User: The target is a serine/threonine protein kinase from Cystobacterineae, possibly just one domain.

Target sequence: MFVGESAWVVLDANQTSTSPVTLYEGNIESILEEDLGLLEAPARLYGRVWTSGPQAIIRYYSAQPMNGGDQVPICAVARLGLGQLRKRPESKPGTAIVDSPHAGVYIVNEFR

Starting antibody Fv, each chain numbered sequentially: VH: EVQLQQSGPELVKPGASVKISCKASGYSSFNDYTNWMKQSPEKSLEWIGEINITTGSTTDNQKFKAKATLTVDKSSSTAYMQLKSLTSEDSAVYYCARDDLAYWGQGTSVTVSS VL: DIVLTQSPASLAVSLGQRATISCRASESLTNEFDVELQWYQQKPGQPPKVLIYAGDFLQSGVPARFSGSGSGTDFSLNIHPVEEDDIAMYFCQQSYSYPRTFGGGTKLEIK

Predicted structure:
């Protein structure tokens, strides 16, 4: 995986066609909509959601290839272009209501 | 990479309205929001608001809520900003942008003649 | 609204030297682990072009002589070495909260 690689993702595997989507603090499984380097869609990305700030953050740490092979480590983030995931003001604590089930996933060098 | 084409320059009289278009082409955008900015000659950039081109939902800067109305034609993926009751204070270059201000249109100059 | 204060308002730097532009936010721009601050370059008659996003990530196609740093409320854009093509206005911009806001700009000149 090379830094700067990106692809479309469905944010929550359990809410693939809903709009808006409610994200919950904690673990999440997202689904690739496009190939991300060597990971073919619809590979699953395993990550964590943080909802406490004004926008939601998702970091991904592993992926499950669609062919059922071993999980591979990744370092990726979900973003809406240059920004984080937009969160509706009616989001309750521990949640983030976002307008779209889709976002970009970006390969990064490391988490800080 | 998304490319944004804005409508051409506007020279208008005080009290008039203008409607600026912003059409996206070249698919690679990772979100559905078109943002609008104002840049006056002696002022920094100001964010006017954003519109989701799929749903039509907006988030507006309160400062511009009475001045600017954001709309979208979903069939053509064209966003619009209407500026009303124009005064000389509204003379500026207006930009649209996508992917959270990653990609900007070329700008539309609006000149309100006194 | 979050106010972004840039300094200096203008600066002149010799070719090959380092230029440093500061941006101070009226509130922290850190959301958990990530900073929500961008840096833009704008040349006359052109739209702004993003250089740095999320505080220190280099936008694709931007030369590595541009770098960003900082956290919390204090941020810097560094250009090293400065080249003639870098003559422009530079803006910081925050995406931490609504409304989105911009710094007042810094004019970079070659002396």
């Amino acid at each position: 995986m090379f830094v700067g690689e990106s692809a479309w993702v469905v944010l929550d595997a359990n809410q693939t066609s809903t709009s808006p989507v409610t994200l919950y603090e904690g673990n999440i499984e997202s689904i690739l909509e496009e190939d991300l380097g060597l990971l073919e869609a619809p590979a699953r990305l395993y990550g964590r959601v943080w909802t406490s700030g004004p926008q939601a953050i998702i970091r991904y740490y592993s992926a499950q290839p669609m062919n059922g092979g071993d999980q591979v480590p990744i370092c990726a983030v979900a973003r809406l272009g240059l920004g984080q995931l937009r969160k509706r003001p009616e989001s309750k604590p521990g949640t983030a209501i976002v307008d779209s089930p889709h976002a970009g996933v970006y390969i990064v060098n490391e988490f800080r | 990479e998304v490319q944004l084409q804005q409508s051409g320059p506007e020279l208008v009289k005080p009290g008039a309205s203008v409607k600026i278009s912003c059409k996206a082409s070249g698919y690679s955008s990772f979100n559905d929001y078109t943002n609008w900015m104002k840049q006056s000659p002696e002022k920094s950039l100001e964010w006017i608001g954003e519109i989701n081109i799929t749903t039509g939902s907006t988030t507006d800067n309160q400062k511009f809520k009475a001045k600017a109305t954001l709309t979208v034609d979903k069939s053509s993926s064209t966003a619009y900003m209407q500026l009303k009751s124009l005064t000389s204070e509204d003379s500026a270059v207006y930009y649209c942008a996508r992917d959270d201000l990653a990609y900007w249109g070329q700008g539309t100059s609006v000149t309100v003649s006194s | 609204d979050i106010v972004l204060t840039q300094s200096p308002a203008s600066l002149a730097v010799s070719l090959g030297q380092r230029a440093t532009i500061s941006c101070r936010a009226s509130e922290s721009l850190t959301n958990e682990f990530d900073v929500e601050l961008q840096w833009y370059q704008q040349k006359p008659g052109q739209p702004p072009k993003v250089l740095i996003y999320a505080g220190d990530f280099l936008q694709s196609g931007v030369p590595a002589r541009f770098s960003g740093s900082g956290s919390g409320t204090d941020f810097s854009l560094n250009i090293h070495p400065v080249e003639e093509d870098d003559i422009a206005m530079y803006f910081c911009q925050q995406s931490y909260s609504y409304p989105r806001t911009f710094g007042g700009g810094t004019k970079l000149e070659i002396k």

Expert: All structures and binding outcomes here are computer predictions, not measurements.

User: Does lysine in place of light Tyr98 weaken or strengthen the grip?

Expert: Neither; the predicted grip is essentially unchanged. This CDR-L3 tyrosine hydrogen-bonds to target Arg86, whereas lysine puts a like charge beside it. The contacts don't explain why that is tolerated.

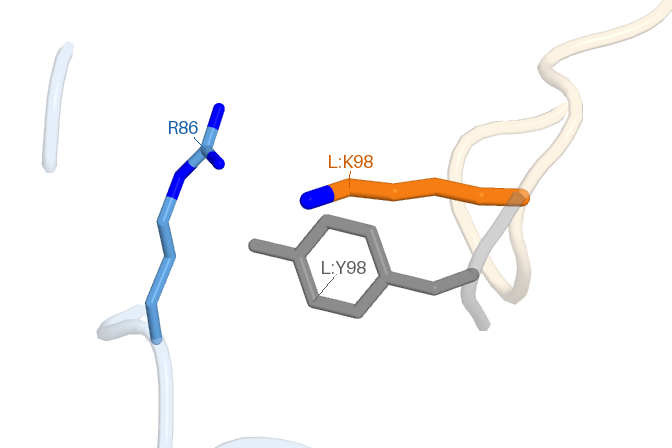
Lysine in place of light Tyr98 near target Arg86, with the old side chain gray, the new orange and target residues blue. Throughout, dashed lines are the polar contacts of just the one model drawn; the text goes by what most predictions agree on, which may be fewer bonds.

User: Should I expect glutamine in place of heavy Asn31, with isoleucine in place of heavy Tyr33, to boost binding?

Expert: No, expect a decline. In CDR-H1, glutamine keeps the hydrogen bond to target Leu80's backbone but not the packing. Isoleucine loses tyrosine's contacts with target Arg86 and Asp99, and heavy Glu50's salt bridge to Arg86 also goes. Either mutation could be responsible.

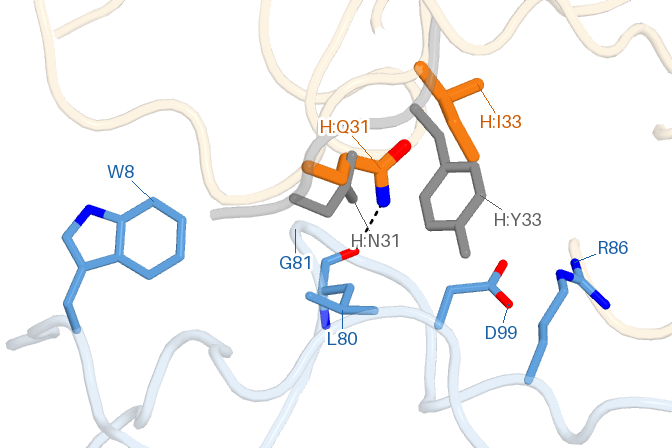
Glutamine and isoleucine in place of heavy Asn31 and Tyr33, near target Leu80, Arg86 and Asp99.

User: I need to at least match the best design so far. Does lysine in place of heavy Phe30 clear that bar?

Expert: Yes, it is predicted to match it, so the starting design stays. Phenylalanine lies against target Ser6, Ala7, Trp8, Gly104 and Tyr106. Lysine touches Trp8 and His102 and pairs with target Glu33, apparently an even trade.

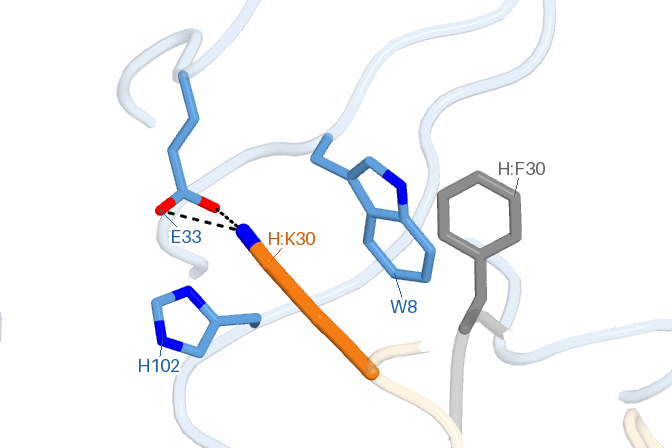
Lysine in place of heavy Phe30, old binder overlaid on the new pose, near target Trp8, Glu33 and His102.

User: Would arginine in place of heavy Asn35, with methionine in place of light Tyr96, strengthen the grip?

Expert: No, predicted binding is far weaker, with no reliable pose. Asn35 only grazes target Arg86, while Tyr96 rests on target Pro54 and bonds through its backbone to Gln55. A bulky positive charge near Arg86 may be disruptive, but neither mutation is tested alone.

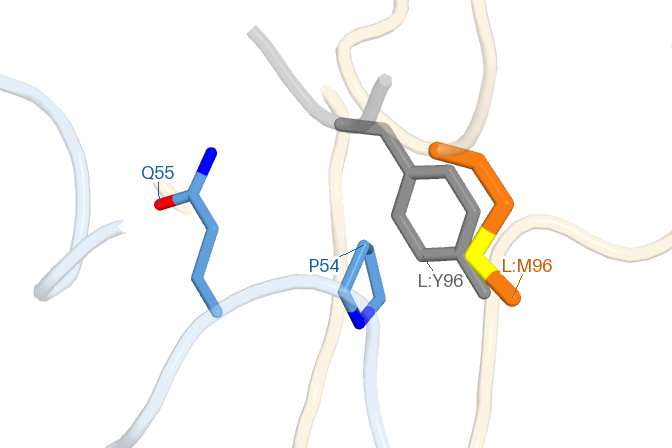
Methionine in place of light Tyr96, near target Pro54 and Gln55.

User: Is binding lower or higher with leucines in place of heavy Ser29 and Phe30?

Expert: Essentially the same, by prediction. Either residue at 29 just brushes target Trp8. Leu30 retains only target Gly104 and Tyr106, suggesting that an aromatic ring is dispensable there.

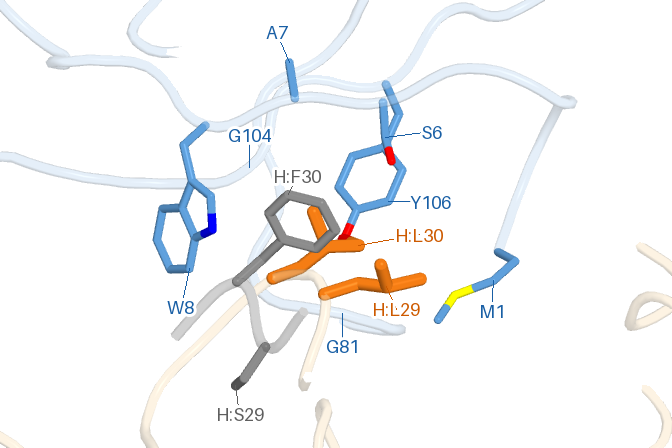
Leucines in place of heavy Ser29 and Phe30, near target Trp8, Gly104 and Tyr106.

User: Characterise the outcome of phenylalanine in place of heavy Tyr27, with threonine in place of light Glu36.

Expert: Unchanged predicted binding. Neither ring at 27 makes lasting target contact. In CDR-L1, threonine gives up glutamate's salt bridge to target Arg79 and hydrogen bond to Gln84, so these seem expendable.

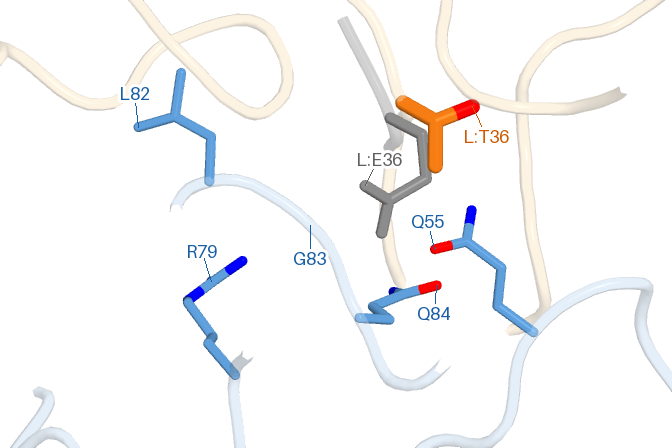
Threonine in place of light Glu36, near target Arg79 and Gln84.

User: Do leucine in place of light Glu36 and lysine in place of light Tyr96 weaken or strengthen the grip?

Expert: They weaken the predicted grip. Leucine loses touch with the target, lysine scarcely reaches target Pro54, and light Asn31 loses its hydrogen bonds to target Gln55 and Gln84. Since the threonine mutant tolerates losing Glu36, removing Tyr96 is the likelier cause, though unproven.

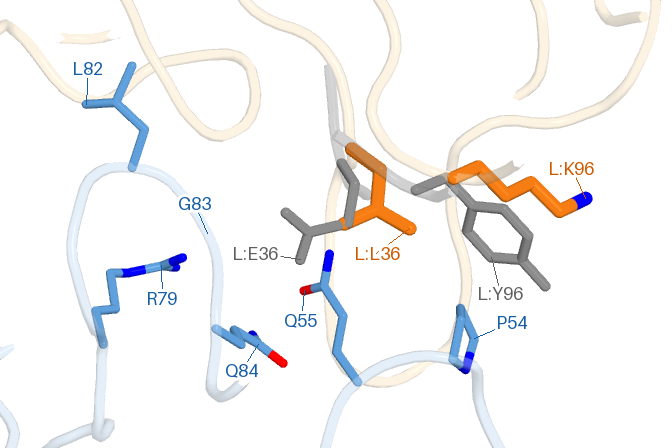
Leucine and lysine in place of light Glu36 and Tyr96, near target Pro54, Gln55, Arg79 and Gln84.

User: Should I expect a boost from lysine in place of heavy Glu50, with arginine in place of heavy Asp100?

Expert: No, expect a steep decline, and no dependable pose emerges. These acids, in CDR-H2 and CDR-H3, both form salt bridges with target Arg86. Reversing both charges probably turns attraction into repulsion.

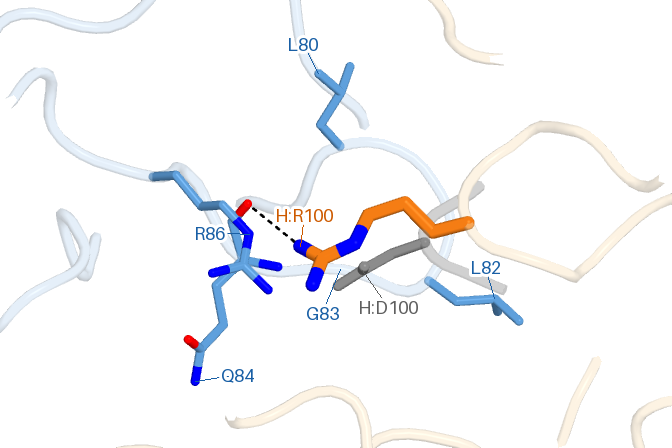
Arginine in place of heavy Asp100, near target Leu82, Gly83 and Arg86.

User: Does glutamate in place of heavy Asn31, with methionine in place of heavy Asp100, at least equal the best design so far?

Expert: Yes, predicted binding is level. Methionine keeps the packing on target Leu82 and Gly83 but cannot form aspartate's salt bridge to Arg86. Glu31 drops the bond to target Leu80's backbone and pairs with Arg86, perhaps compensating.

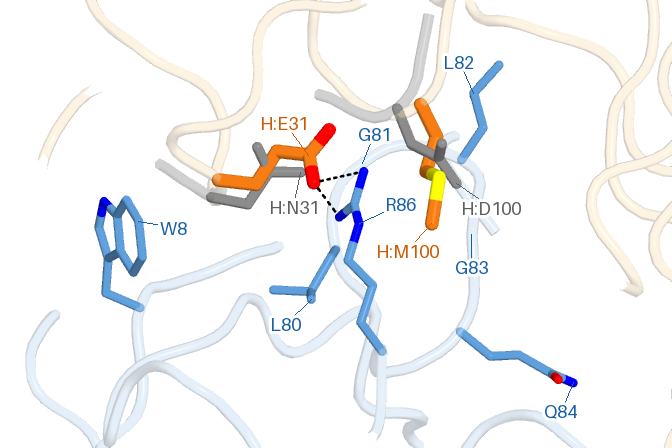
Glutamate and methionine in place of heavy Asn31 and Asp100, near target Leu80, Leu82 and Arg86.

User: Would methionine in place of light Glu32 strengthen the grip?

Expert: No, modelled binding stays roughly where it was. The hydrogen bond to target Ser52 disappears while packing against Trp50 and Ile57 remains, so nonpolar contact may suffice here.

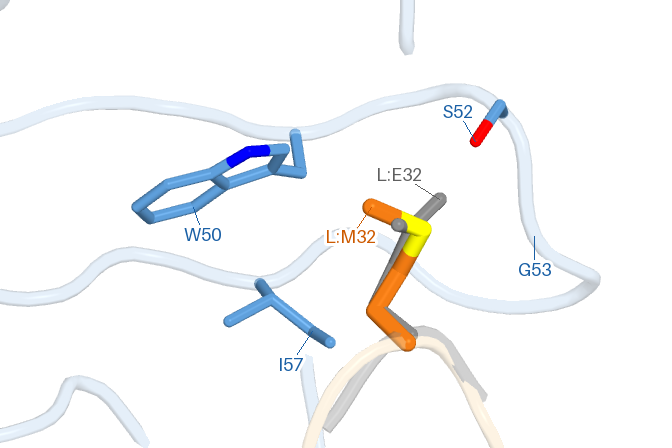
Methionine in place of light Glu32, near target Trp50, Ser52 and Ile57.

User: Is binding lower or higher with glutamate in place of light Asp34?

Expert: Higher, by prediction, and this mutant becomes the best design so far. Aspartate pairs with target Arg59. Glutamate, one carbon longer, pairs with Arg79 instead and lies against Ile57 and Gln84. The extra reach probably lets it combine charge pairing with packing.

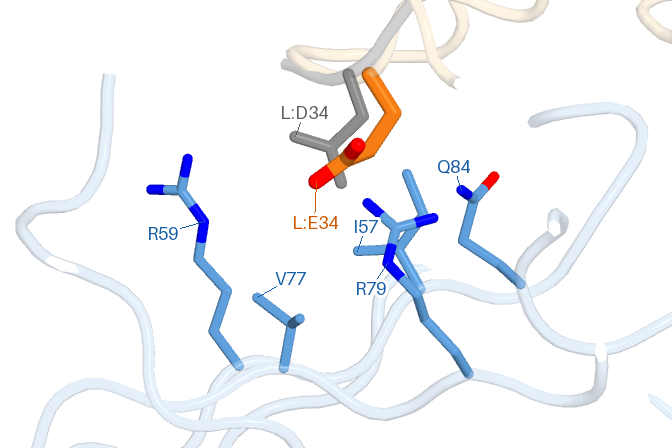
Glutamate in place of light Asp34, near target Ile57, Arg59, Arg79 and Gln84.

User: Characterise the outcome of histidine in place of heavy Tyr33, with glutamate in place of light Tyr98.

Expert: Unchanged predicted binding, so neither is kept. Histidine loses the packing on target Arg86 but, unlike isoleucine, preserves the hydrogen bond to target Asp99. Glu98 hardly reaches Arg86, so its charge finds no salt bridge there.

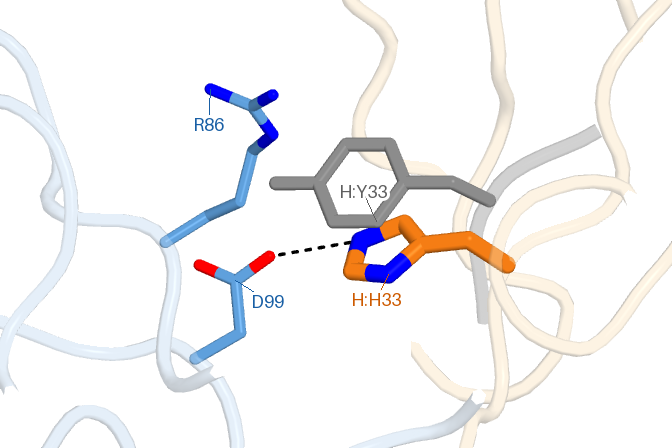
Histidine in place of heavy Tyr33, near target Arg86 and Asp99.

User: Do serine in place of heavy Asp100 and tryptophan in place of light Asn31 weaken or strengthen the grip?

Expert: They greatly weaken the predicted grip. Serine still bonds to the target backbone but loses the Arg86 salt bridge, with no replacement this time. Tryptophan spreads from target Trp50 to Ile57 yet forfeits asparagine's hydrogen bond to Gln55's backbone. Broader contact apparently cannot offset these polar losses.

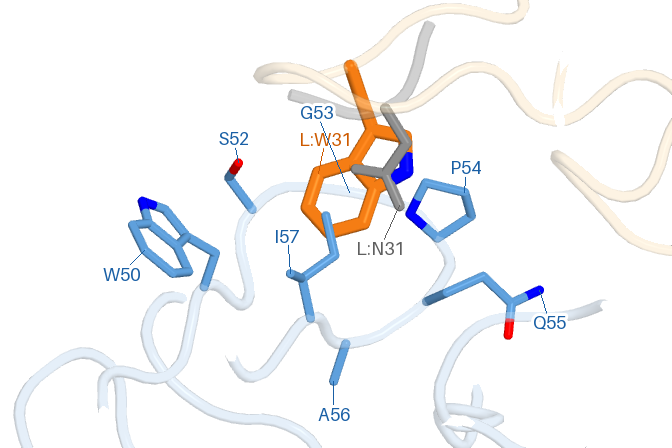
Tryptophan in place of light Asn31, near target Trp50, Pro54, Gln55 and Ile57.

User: Should I expect a boost from aspartate in place of heavy Asn31, with phenylalanine in place of light Tyr53?

Expert: No, a decline is predicted. Aspartate gains a salt bridge to target Arg86 but loses both the hydrogen bond and packing with Leu80. Framework position 53 still touches target Arg79 and Leu82. Leaving Leu80 may be the cost, though the missing hydroxyl could also matter.

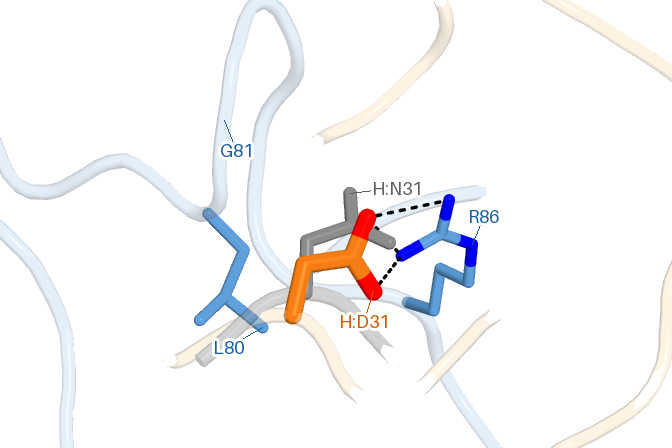
Aspartate in place of heavy Asn31, near target Leu80 and Arg86.

User: Do tryptophans in place of heavy Asn52 and light Arg100 at least equal the best design so far?

Expert: Yes, this mutant is predicted to surpass it, and both mutations carry forward. In CDR-H2, Trp52 trades a hydrogen bond to target Asp99 for packing on Asp99 and Ser100, while heavy Ser57 gains a bond to target Arg88. In CDR-L3, Trp100 replaces a like charge beside target Arg86 with a ring against it. Both plausibly contribute.

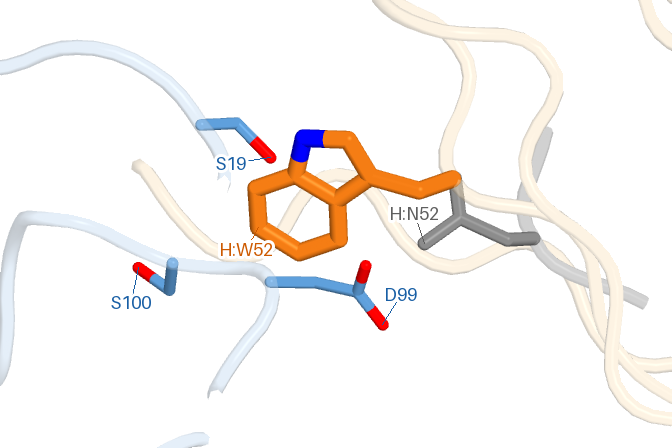
Tryptophan in place of heavy Asn52, near target Asp99 and Ser100.

User: Would lysine in place of light Tyr98 strengthen the grip on this new background?

Expert: No, it weakens the predicted grip. Tyr98 now packs against target Arg86 as well as hydrogen-bonding to it, and lysine swaps both for a like charge. Having more to lose may explain why a mutation tolerated earlier costs here.

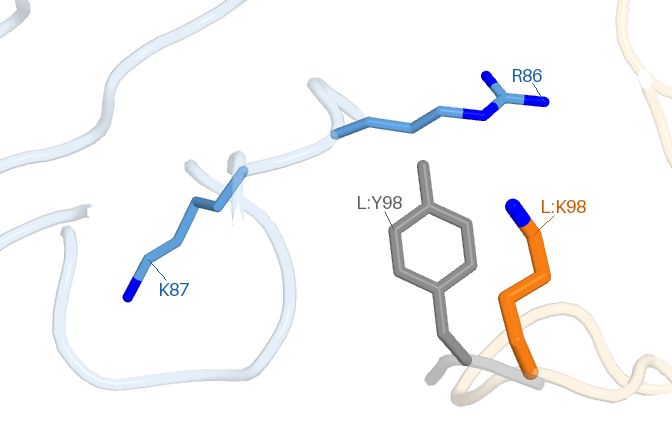
Lysine in place of light Tyr98, near target Arg86 and Lys87.

User: Is binding lower or higher with lysine in place of heavy Phe30 and glycine in place of light Ala54?

Expert: Higher, by prediction, and both are kept. Lysine retains phenylalanine's contacts with target Trp8 and His102 and adds a salt bridge to Glu33. In CDR-L2, glycine, like alanine, only skims the target. Lysine alone was neutral on the starting design, so the gain could reflect glycine, the changed background or the combination.

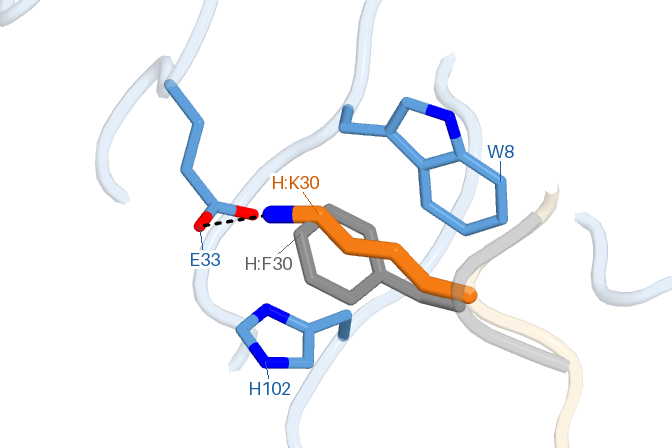
Lysine in place of heavy Phe30, near target Trp8, Glu33 and His102.

User: Which design is best overall, and what does this target want?

Expert: That last mutant, predicted to bind far better than the start. It carries heavy Lys30 and Trp52 and light Glu34, Gly54 and Trp100.

Final sequence: VH: EVQLQQSGPELVKPGASVKISCKASGYSSKNDYTNWMKQSPEKSLEWIGEIWITTGSTTDNQKFKAKATLTVDKSSSTAYMQLKSLTSEDSAVYYCARDDLAYWGQGTSVTVSS VL: DIVLTQSPASLAVSLGQRATISCRASESLTNEFEVELQWYQQKPGQPPKVLIYGGDFLQSGVPARFSGSGSGTDFSLNIHPVEEDDIAMYFCQQSYSYPWTFGGGTKLEIK

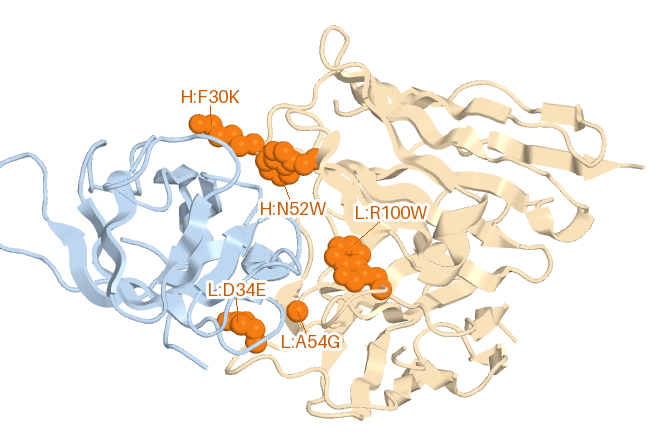
The final complex, target pale blue and binder pale orange, with changed side chains as orange spheres.

The predictions favor surrounding target Arg86 with acids at heavy 50 and 100 and aromatic rings at heavy 33 and light 98 and 100. Heavy Asp100, heavy Ala102, light Gln38 and light Tyr53 enclose target Leu82. Light 34 prefers glutamate, which reaches target Arg79, and light Asn31 and Tyr96 appear worth keeping beside target Pro54 and Gln55.

Near target Asp99, heavy 52 suits tryptophan and heavy 33 a hydrogen-bonding ring. Heavy 30 and light 32 are more permissive. The predictions argue against adding positive charge near Arg86, removing its acidic partners without replacement, or trading light Asn31's hydrogen bond for bulk, though much of this evidence comes from paired mutations.